Engineer: The target is a CheW-like domain-containing protein from an unclassified Clostridium, possibly just one domain: METPYMLIYTGNLYFLIETDRIEAVVSRQKRMSGEVPVFLLDRLCGLTGDGENEYVLLLNAGDAKFGIAVEMAEGLLNVKDTDQLFLPEEVRCRANQYLEAAVPIDREECPAAYCVNVLELYKKAVETEPSYWM

The starting binder is a nanobody, numbered sequentially rather than by an antibody scheme: QVQLQESGGGLVQAGGSLRLSCAKSGRGTIFLTVGWFRQAPGKEREFVAAIGLLNDKTNYADSVKGRFTILRDKGMNTAYLQMNSLEPEDTAVYYCAADTRAYPNPETFEFWGQGTQVTVSS

Folding the sequences together gives this model.
Amino acid sequence: METPYMLIYTGNLYFLIETDRIEAVVSRQKRMSGEVPVFLLDRLCGLTGDGENEYVLLLNAGDAKFGIAVEMAEGLLNVKDTDQLFLPEEVRCRANQYLEAAVPIDREECPAAYCVNVLELYKKAVETEPSYWM
Amino acid sequence: QVQLQESGGGLVQAGGSLRLSCAKSGRGTIFLTVGWFRQAPGKEREFVAAIGLLNDKTNYADSVKGRFTILRDKGMNTAYLQMNSLEPEDTAVYYCAADTRAYPNPETFEFWGQGTQVTVSS
Repeated sequence: METPYMLIYTGNLYFLIETDRIEAVVSRQKRMSGEVPVFLLDRLCGLTGDGENEYVLLLNAGDAKFGIAVEMAEGLLNVKDTDQLFLPEEVRCRANQYLEAAVPIDREECPAAYCVNVLELYKKAVETEPSYWM
Repeated sequence: QVQLQESGGGLVQAGGSLRLSCAKSGRGTIFLTVGWFRQAPGKEREFVAAIGLLNDKTNYADSVKGRFTILRDKGMNTAYLQMNSLEPEDTAVYYCAADTRAYPNPETFEFWGQGTQVTVSS
């Protein structure tokens, strides 16, 4: 069984977001209704990135919508279930509930990407202030 | 900055085939949907076909179903419209359009090409 993901980069790491959760990918300068909260993904993950967050993925979390700002959206990757390396229980905690698995990727400098549970990411995001509204 | 450029239009006899191409140039925008529209003389522009780039889901106008096929490259920079069994009624200027949303309404595509003429002679 394979699942399509979008490969994104921020905070010096790669992440995978299921395509079924993605409604649009827009520029950070895009003006919309002002009703969509946008969070910096690297900040949500406790990371510090080197680049500008130029892209916003507009995501659905059930009935809720939110944006995550990222440095790059690199394209699609079909991930086999057998390629997912789930996080061991001894490293799982409240702060990382939104990370489900690591997946090997063809990048010498960063050989893994992390599958994101969008619903859990949303739960974490609403505990913080949005960086801006879109 | 980002532009869409159509190519492959021209004159073809009824029953013939033609393939249109739409190339993206420029940087800074990621399209999630690409489509084709057409406008015949004296008529309103009408939807022809679209493809979602996240899932390759296609939609066609009833008037072209079974005759036209929308395709795209893996690189997300080029889309095609394969037009078979062309009829004189298919004569129009064909426009490539694209959008950053996964499921845009046909009337609200944000990015447009300049158009390419397709003429089908009887």

Where does it sit?

Analyst: Every structure and outcome here is computed, not measured. The binder's CDR3 lies along a target strand, with T100 and A102 forming backbone hydrogen bonds to target V25 and E23. CDR1 and CDR2 pack nearby, and binder E110 forms a salt bridge with target K30.

Engineer: What does L32R+R101N do to the starting binder?

Analyst: L32 in CDR1 packs against target A24 and V25, and R101 in CDR3 against A24. The predicted effect is negative, with no reliable pose. Arginine may suit that nonpolar patch poorly, though either edit could be responsible.

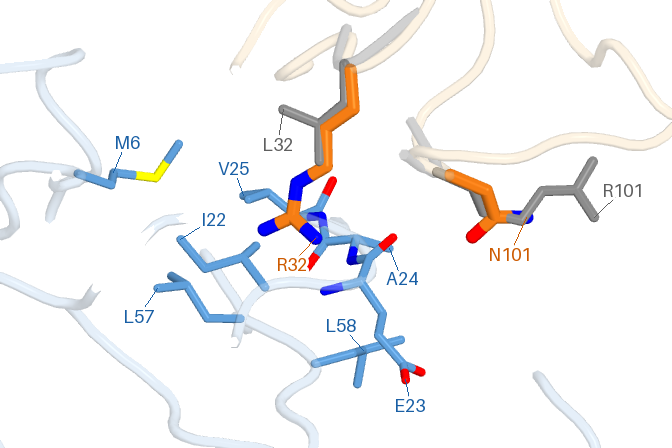
L32R+R101N overlaid on the earlier pose near target A24 and V25, with old side chains gray, new ones orange and target residues blue. Only one of the repeated predictions is pictured each time, with dashes for its possible hydrogen bonds; some don't hold up in repeat predictions, and the text doesn't count them.

Engineer: And L32G+L54Q?

Analyst: L32 covers target A24 and V25, while L54 in CDR2 rests on target T19, I22 and L76. The pair scores below the start and has no dependable placement. Losing two hydrophobic side chains together may be the cost.

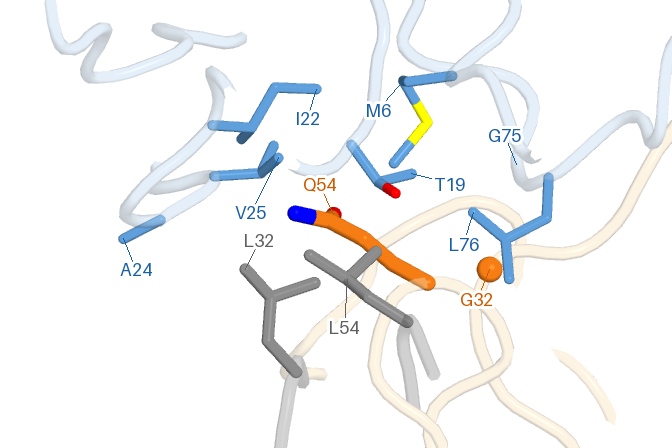
L32G+L54Q beside target T19, I22, A24 and V25.

Engineer: What about L54R alone?

Analyst: This replaces the leucine on target T19, I22 and L76. It is predicted to bind worse, and its pose is uncertain. A long, charged side chain probably fits badly on this largely nonpolar surface.

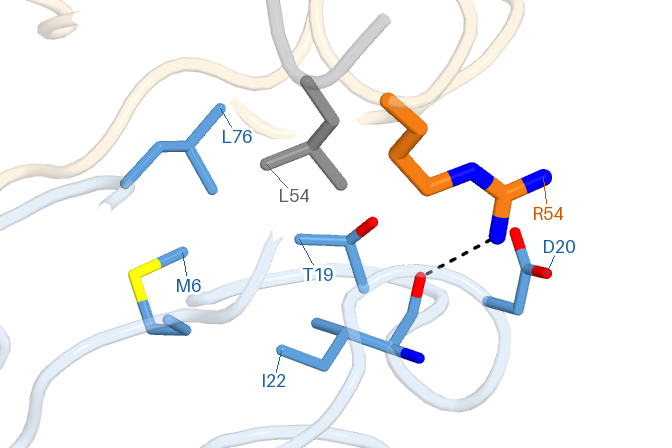
L54R near target T19, I22 and L76.

Engineer: How does L32V+L53R fare?

Analyst: L32 meets target A24 and V25, and L53 in CDR2 only grazes target L76. The step is computed to be unfavorable, leaving no trustworthy pose. Valine's shorter reach or a charge beside target L76 could explain it.

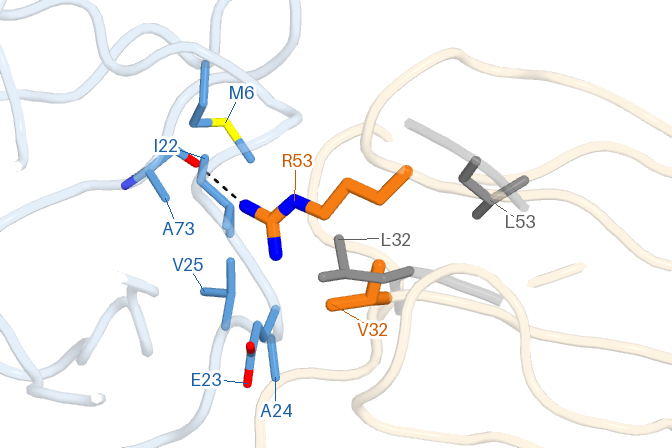
L32V+L53R near target M6, A24 and V25.

Engineer: Take I30L+L54F.

Analyst: I30 in CDR1 packs against target V25, Y55 and A73, and L54 against target T19, I22 and L76. These edits are predicted to destabilize the complex, and no clear pose emerges. Both residues stay hydrophobic, so shape may be the problem.

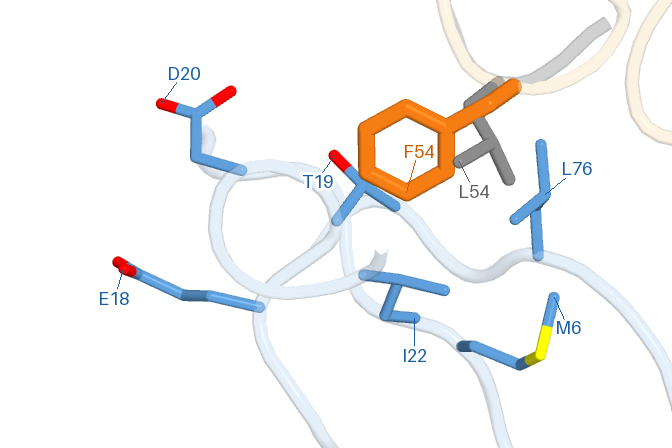
L54F overlaid on the earlier pose near target T19, I22 and L76.

Engineer: What happens with G28A+T100S?

Analyst: G28 in CDR1 brushes target Y55, and T100 bonds through its backbone to target V25. The variant scores below the start, without a settled pose. Serine could make the same bond, so the contacts leave this unexplained.

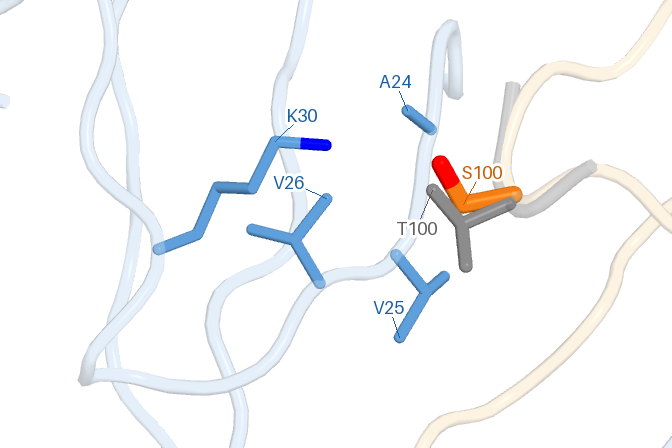
T100S near target A24, V25 and V26.

Engineer: And L32F+R101H?

Analyst: Both old residues lean on target A24, and L32 also on V25. The predicted effect is negative, and the placement is unreliable. Phenylalanine may crowd the strand, but histidine's part cannot be separated.

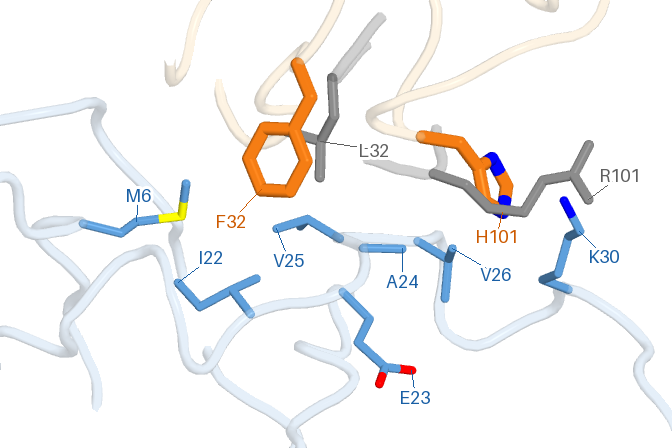
L32F+R101H near target E23, A24 and V25.

Engineer: What does L54G do?

Analyst: It removes the side chain lying on target T19, I22 and L76. The design is predicted to bind better and becomes the running best. G54 only skims target P4, T19 and L76, while binder I30 loses target Y55 and A73, and binder L32 loses target V25. Those contacts don't explain the gain. Glycine may relieve crowding or loop strain.

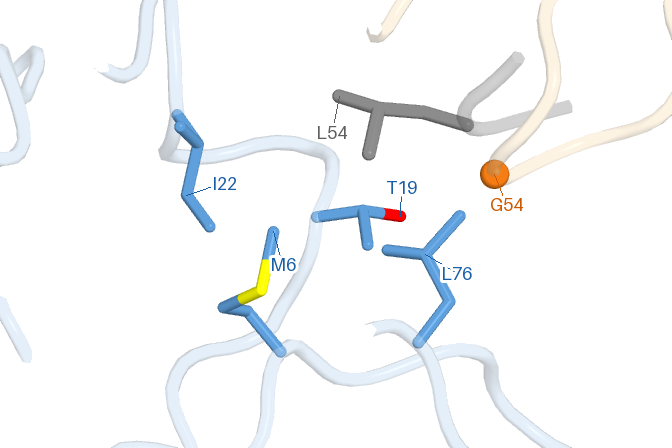
L54G near target T19, I22 and L76.

Engineer: On that background, how about I30M+A102V?

Analyst: I30 now packs against target V25, and A102 both touches target E23 and bonds to its backbone. The pair scores below the running best, with no credible pose. Branched valine might disturb the backbone pairing, or methionine might fit less snugly.

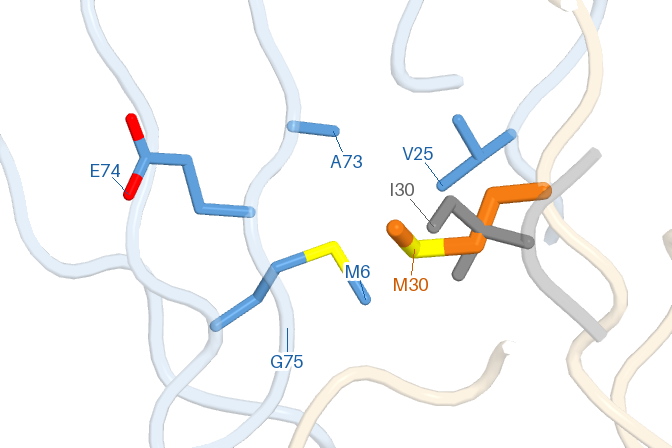
I30M near target V25 and A73.

Engineer: And L53I+A102N?

Analyst: L53 has only a glancing contact with target L76, and A102 pairs with target E23. This is computed to be strongly favorable and becomes the running best. The pose shifts, and I53 packs against target T19 and L76. N102 keeps the E23 contacts and adds a hydrogen bond to the backbone of target I22. Binder I30 and L32 regain their lost packing, although the E110 salt bridge disappears. Closer packing and the added bond probably help, but neither edit is isolated.

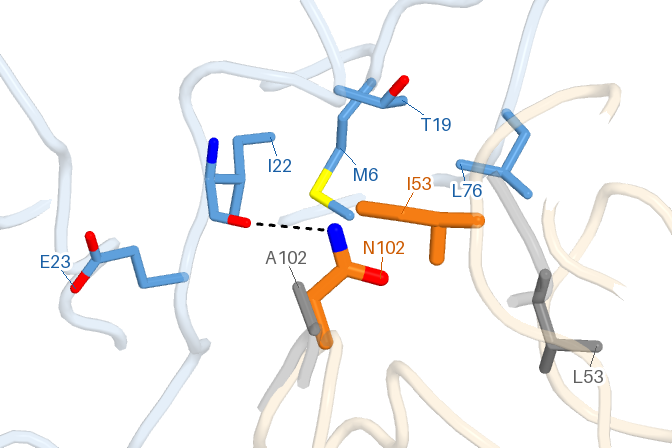
L53I+A102N near target T19, I22, E23 and L76.

Engineer: What comes of G28L+N102Y?

Analyst: G28 lightly touches target S27 and Y55, and N102 bonds to target I22 and E23. The variant is predicted to bind far worse than the running best, and its pose cannot be trusted. Tyrosine probably cannot reproduce asparagine's short-range bond, and leucine may crowd CDR1.

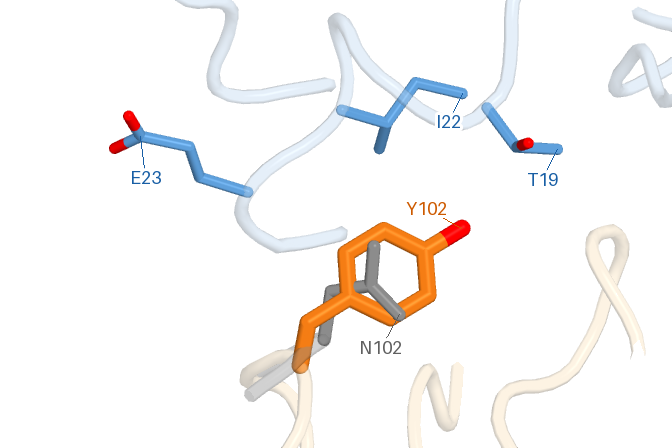
N102Y overlaid on the earlier pose near target T19, I22 and E23.

Engineer: How does G28S+R101W compare?

Analyst: G28 skims target S27 and Y55, and R101 now hardly reaches target E23 and A24. The predicted effect is positive, so both edits join the running best. W101 packs against target E23, A24, M32 and L58. S28 merely brushes target Y55, but binder R27 gains a backbone hydrogen bond to it. The broad indole ring plausibly covers hydrophobic surface that arginine leaves open, though serine may contribute.

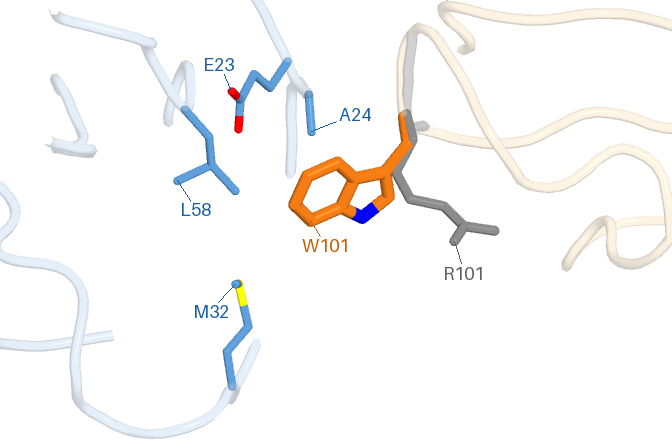
R101W near target E23, A24, M32 and L58.

Engineer: What about G54L+N102R?

Analyst: G54 grazes target P4 and T19, and N102 pairs with target E23. The step scores below the running best, which stands. R102 keeps that pairing, bonds to the backbone of target T19 and I22, and forms a salt bridge with target D20. L54 regains its old packing, and the E110 salt bridge returns. However, binder I53 loses target T19 and L76, and binder R27 loses its bond. L54 and I53 may compete for one patch.

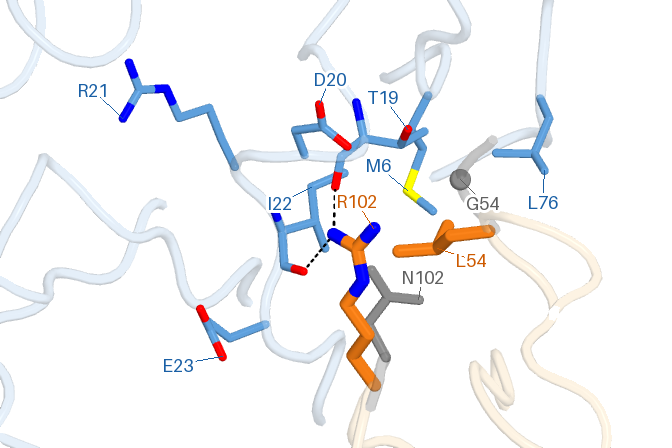
G54L+N102R near target T19, D20, I22 and L76.

Engineer: And I30K+I53A?

Analyst: I30 rests on target V25 and Y55, and I53 on target T19, I22 and L76. The edits are predicted to destabilize the complex greatly. In a shifted pose, K30 just brushes target A73 and E74, and A53 scarcely reaches target L76. Binder R27 and K74 lose their backbone bonds to target Y55 and L76, and binder L32 leaves target V25. Giving up two hydrophobic anchors likely loosens their neighbors too.

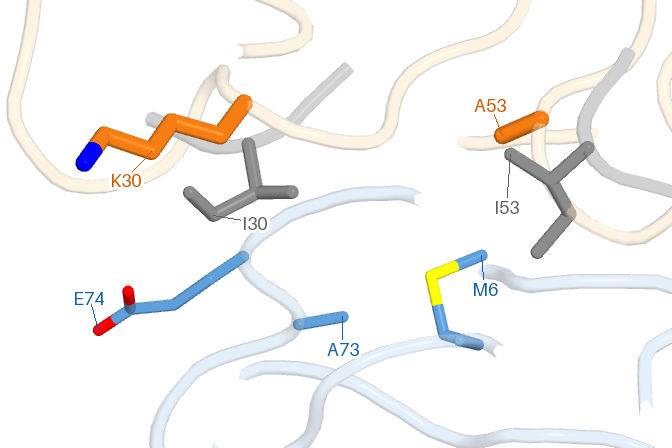
I30K+I53A near target M6, A73 and E74, with the old binder overlaid on the new pose.

Engineer: What does R27W+I53N do?

Analyst: R27 in CDR1 has a backbone bond to target Y55, and I53 covers target T19, I22 and L76. The design scores far below the running best, with no convincing pose. Polar asparagine probably suits that patch poorly, and tryptophan may add to the loss.

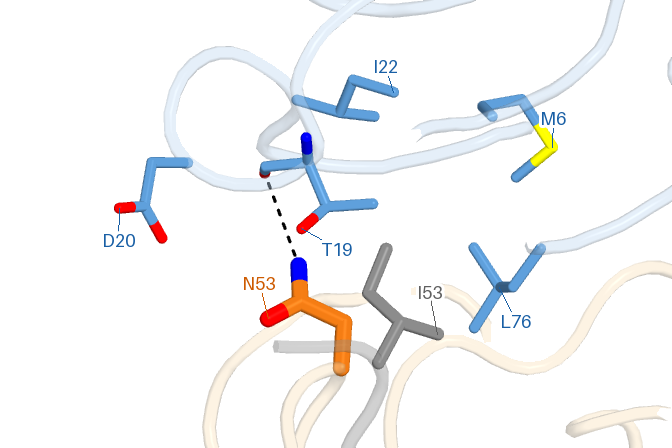
I53N near target T19, I22 and L76.

Engineer: And K57T+Y103K?

Analyst: Neither K57 in CDR2 nor Y103 in CDR3 touches the target consistently. The pair is computed to be favorable and is carried into the running best. The new residues make no lasting contact either, so the interface offers no explanation. An effect on loop shape is possible.

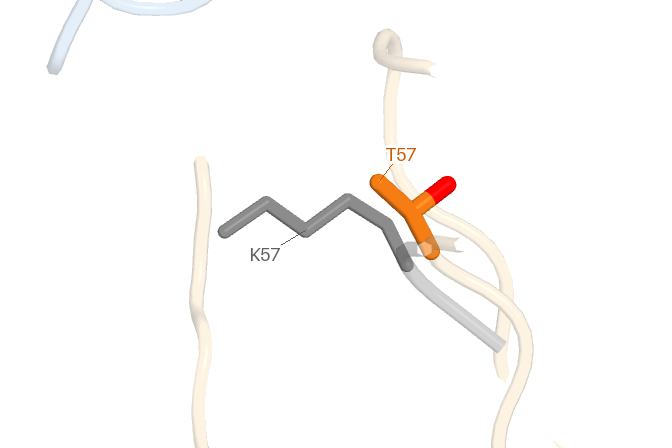
K57T, with no target residue close enough to draw.

Engineer: How does R27K+N102D fare?

Analyst: R27 bonds to target Y55, and N102 to target I22 and E23. The predicted effect is strongly negative. K27 has no persistent contact, and D102 keeps only the backbone pairing with target E23. Binder I53 loses target I22, and binder N55 loses target P4. Aspartate lacks asparagine's side-chain hydrogen donor and may be repelled by target E23, though both edits could matter.

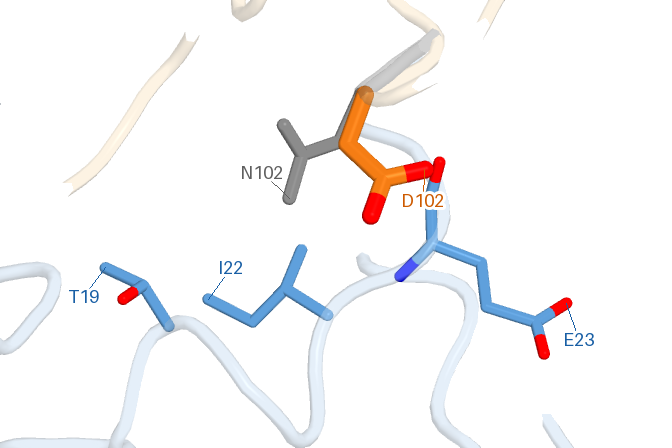
N102D near target T19, I22 and E23.

Engineer: Which design is best overall?

Analyst: The one carrying G28S+L53I+L54G+K57T+R101W+A102N+Y103K. It is predicted to bind far better than the start, with a confidently modelled interface.

Its sequence is: QVQLQESGGGLVQAGGSLRLSCAKSGRSTIFLTVGWFRQAPGKEREFVAAIGIGNDTTNYADSVKGRFTILRDKGMNTAYLQMNSLEPEDTAVYYCAADTWNKPNPETFEFWGQGTQVTVSS

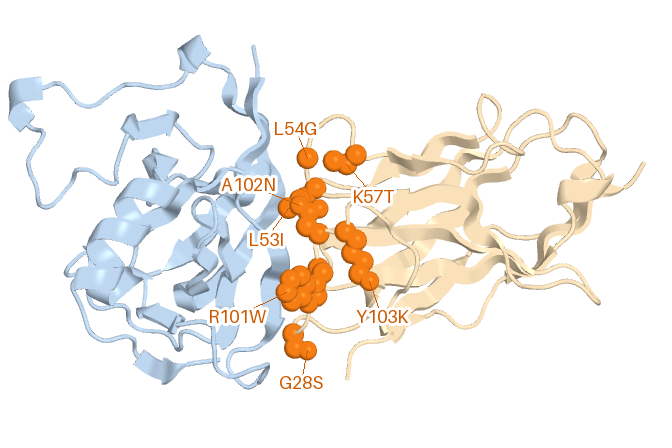
The final complex, with the target pale blue, the binder pale orange and side chains changed from the start as orange spheres.

Engineer: So what does this target want from a binder?

Analyst: The predictions favor backbone pairing flanked by hydrophobic packing. Binder T100 and N102 pair with target V25 and E23, and asparagine also bonds to the backbone of target I22. Binder W101 lays a large aromatic ring against target M32 and L58. Aliphatic binder residues cover the rest: I30 on target V25 and Y55, L32 on target A24 and V25, and I53 on target T19, I22 and L76, ideally with glycine beside it at 54.

Binder R27 and framework K74 add backbone bonds to target Y55 and L76, while binder N55 packs against target P4, and framework M76 against target M6, G75 and L76.

The predictions discourage charge at binder positions 30, 32 and 53, bulk at 54, and acidic or large residues at 102. Most of that evidence comes from paired edits, and only position 54 is varied alone.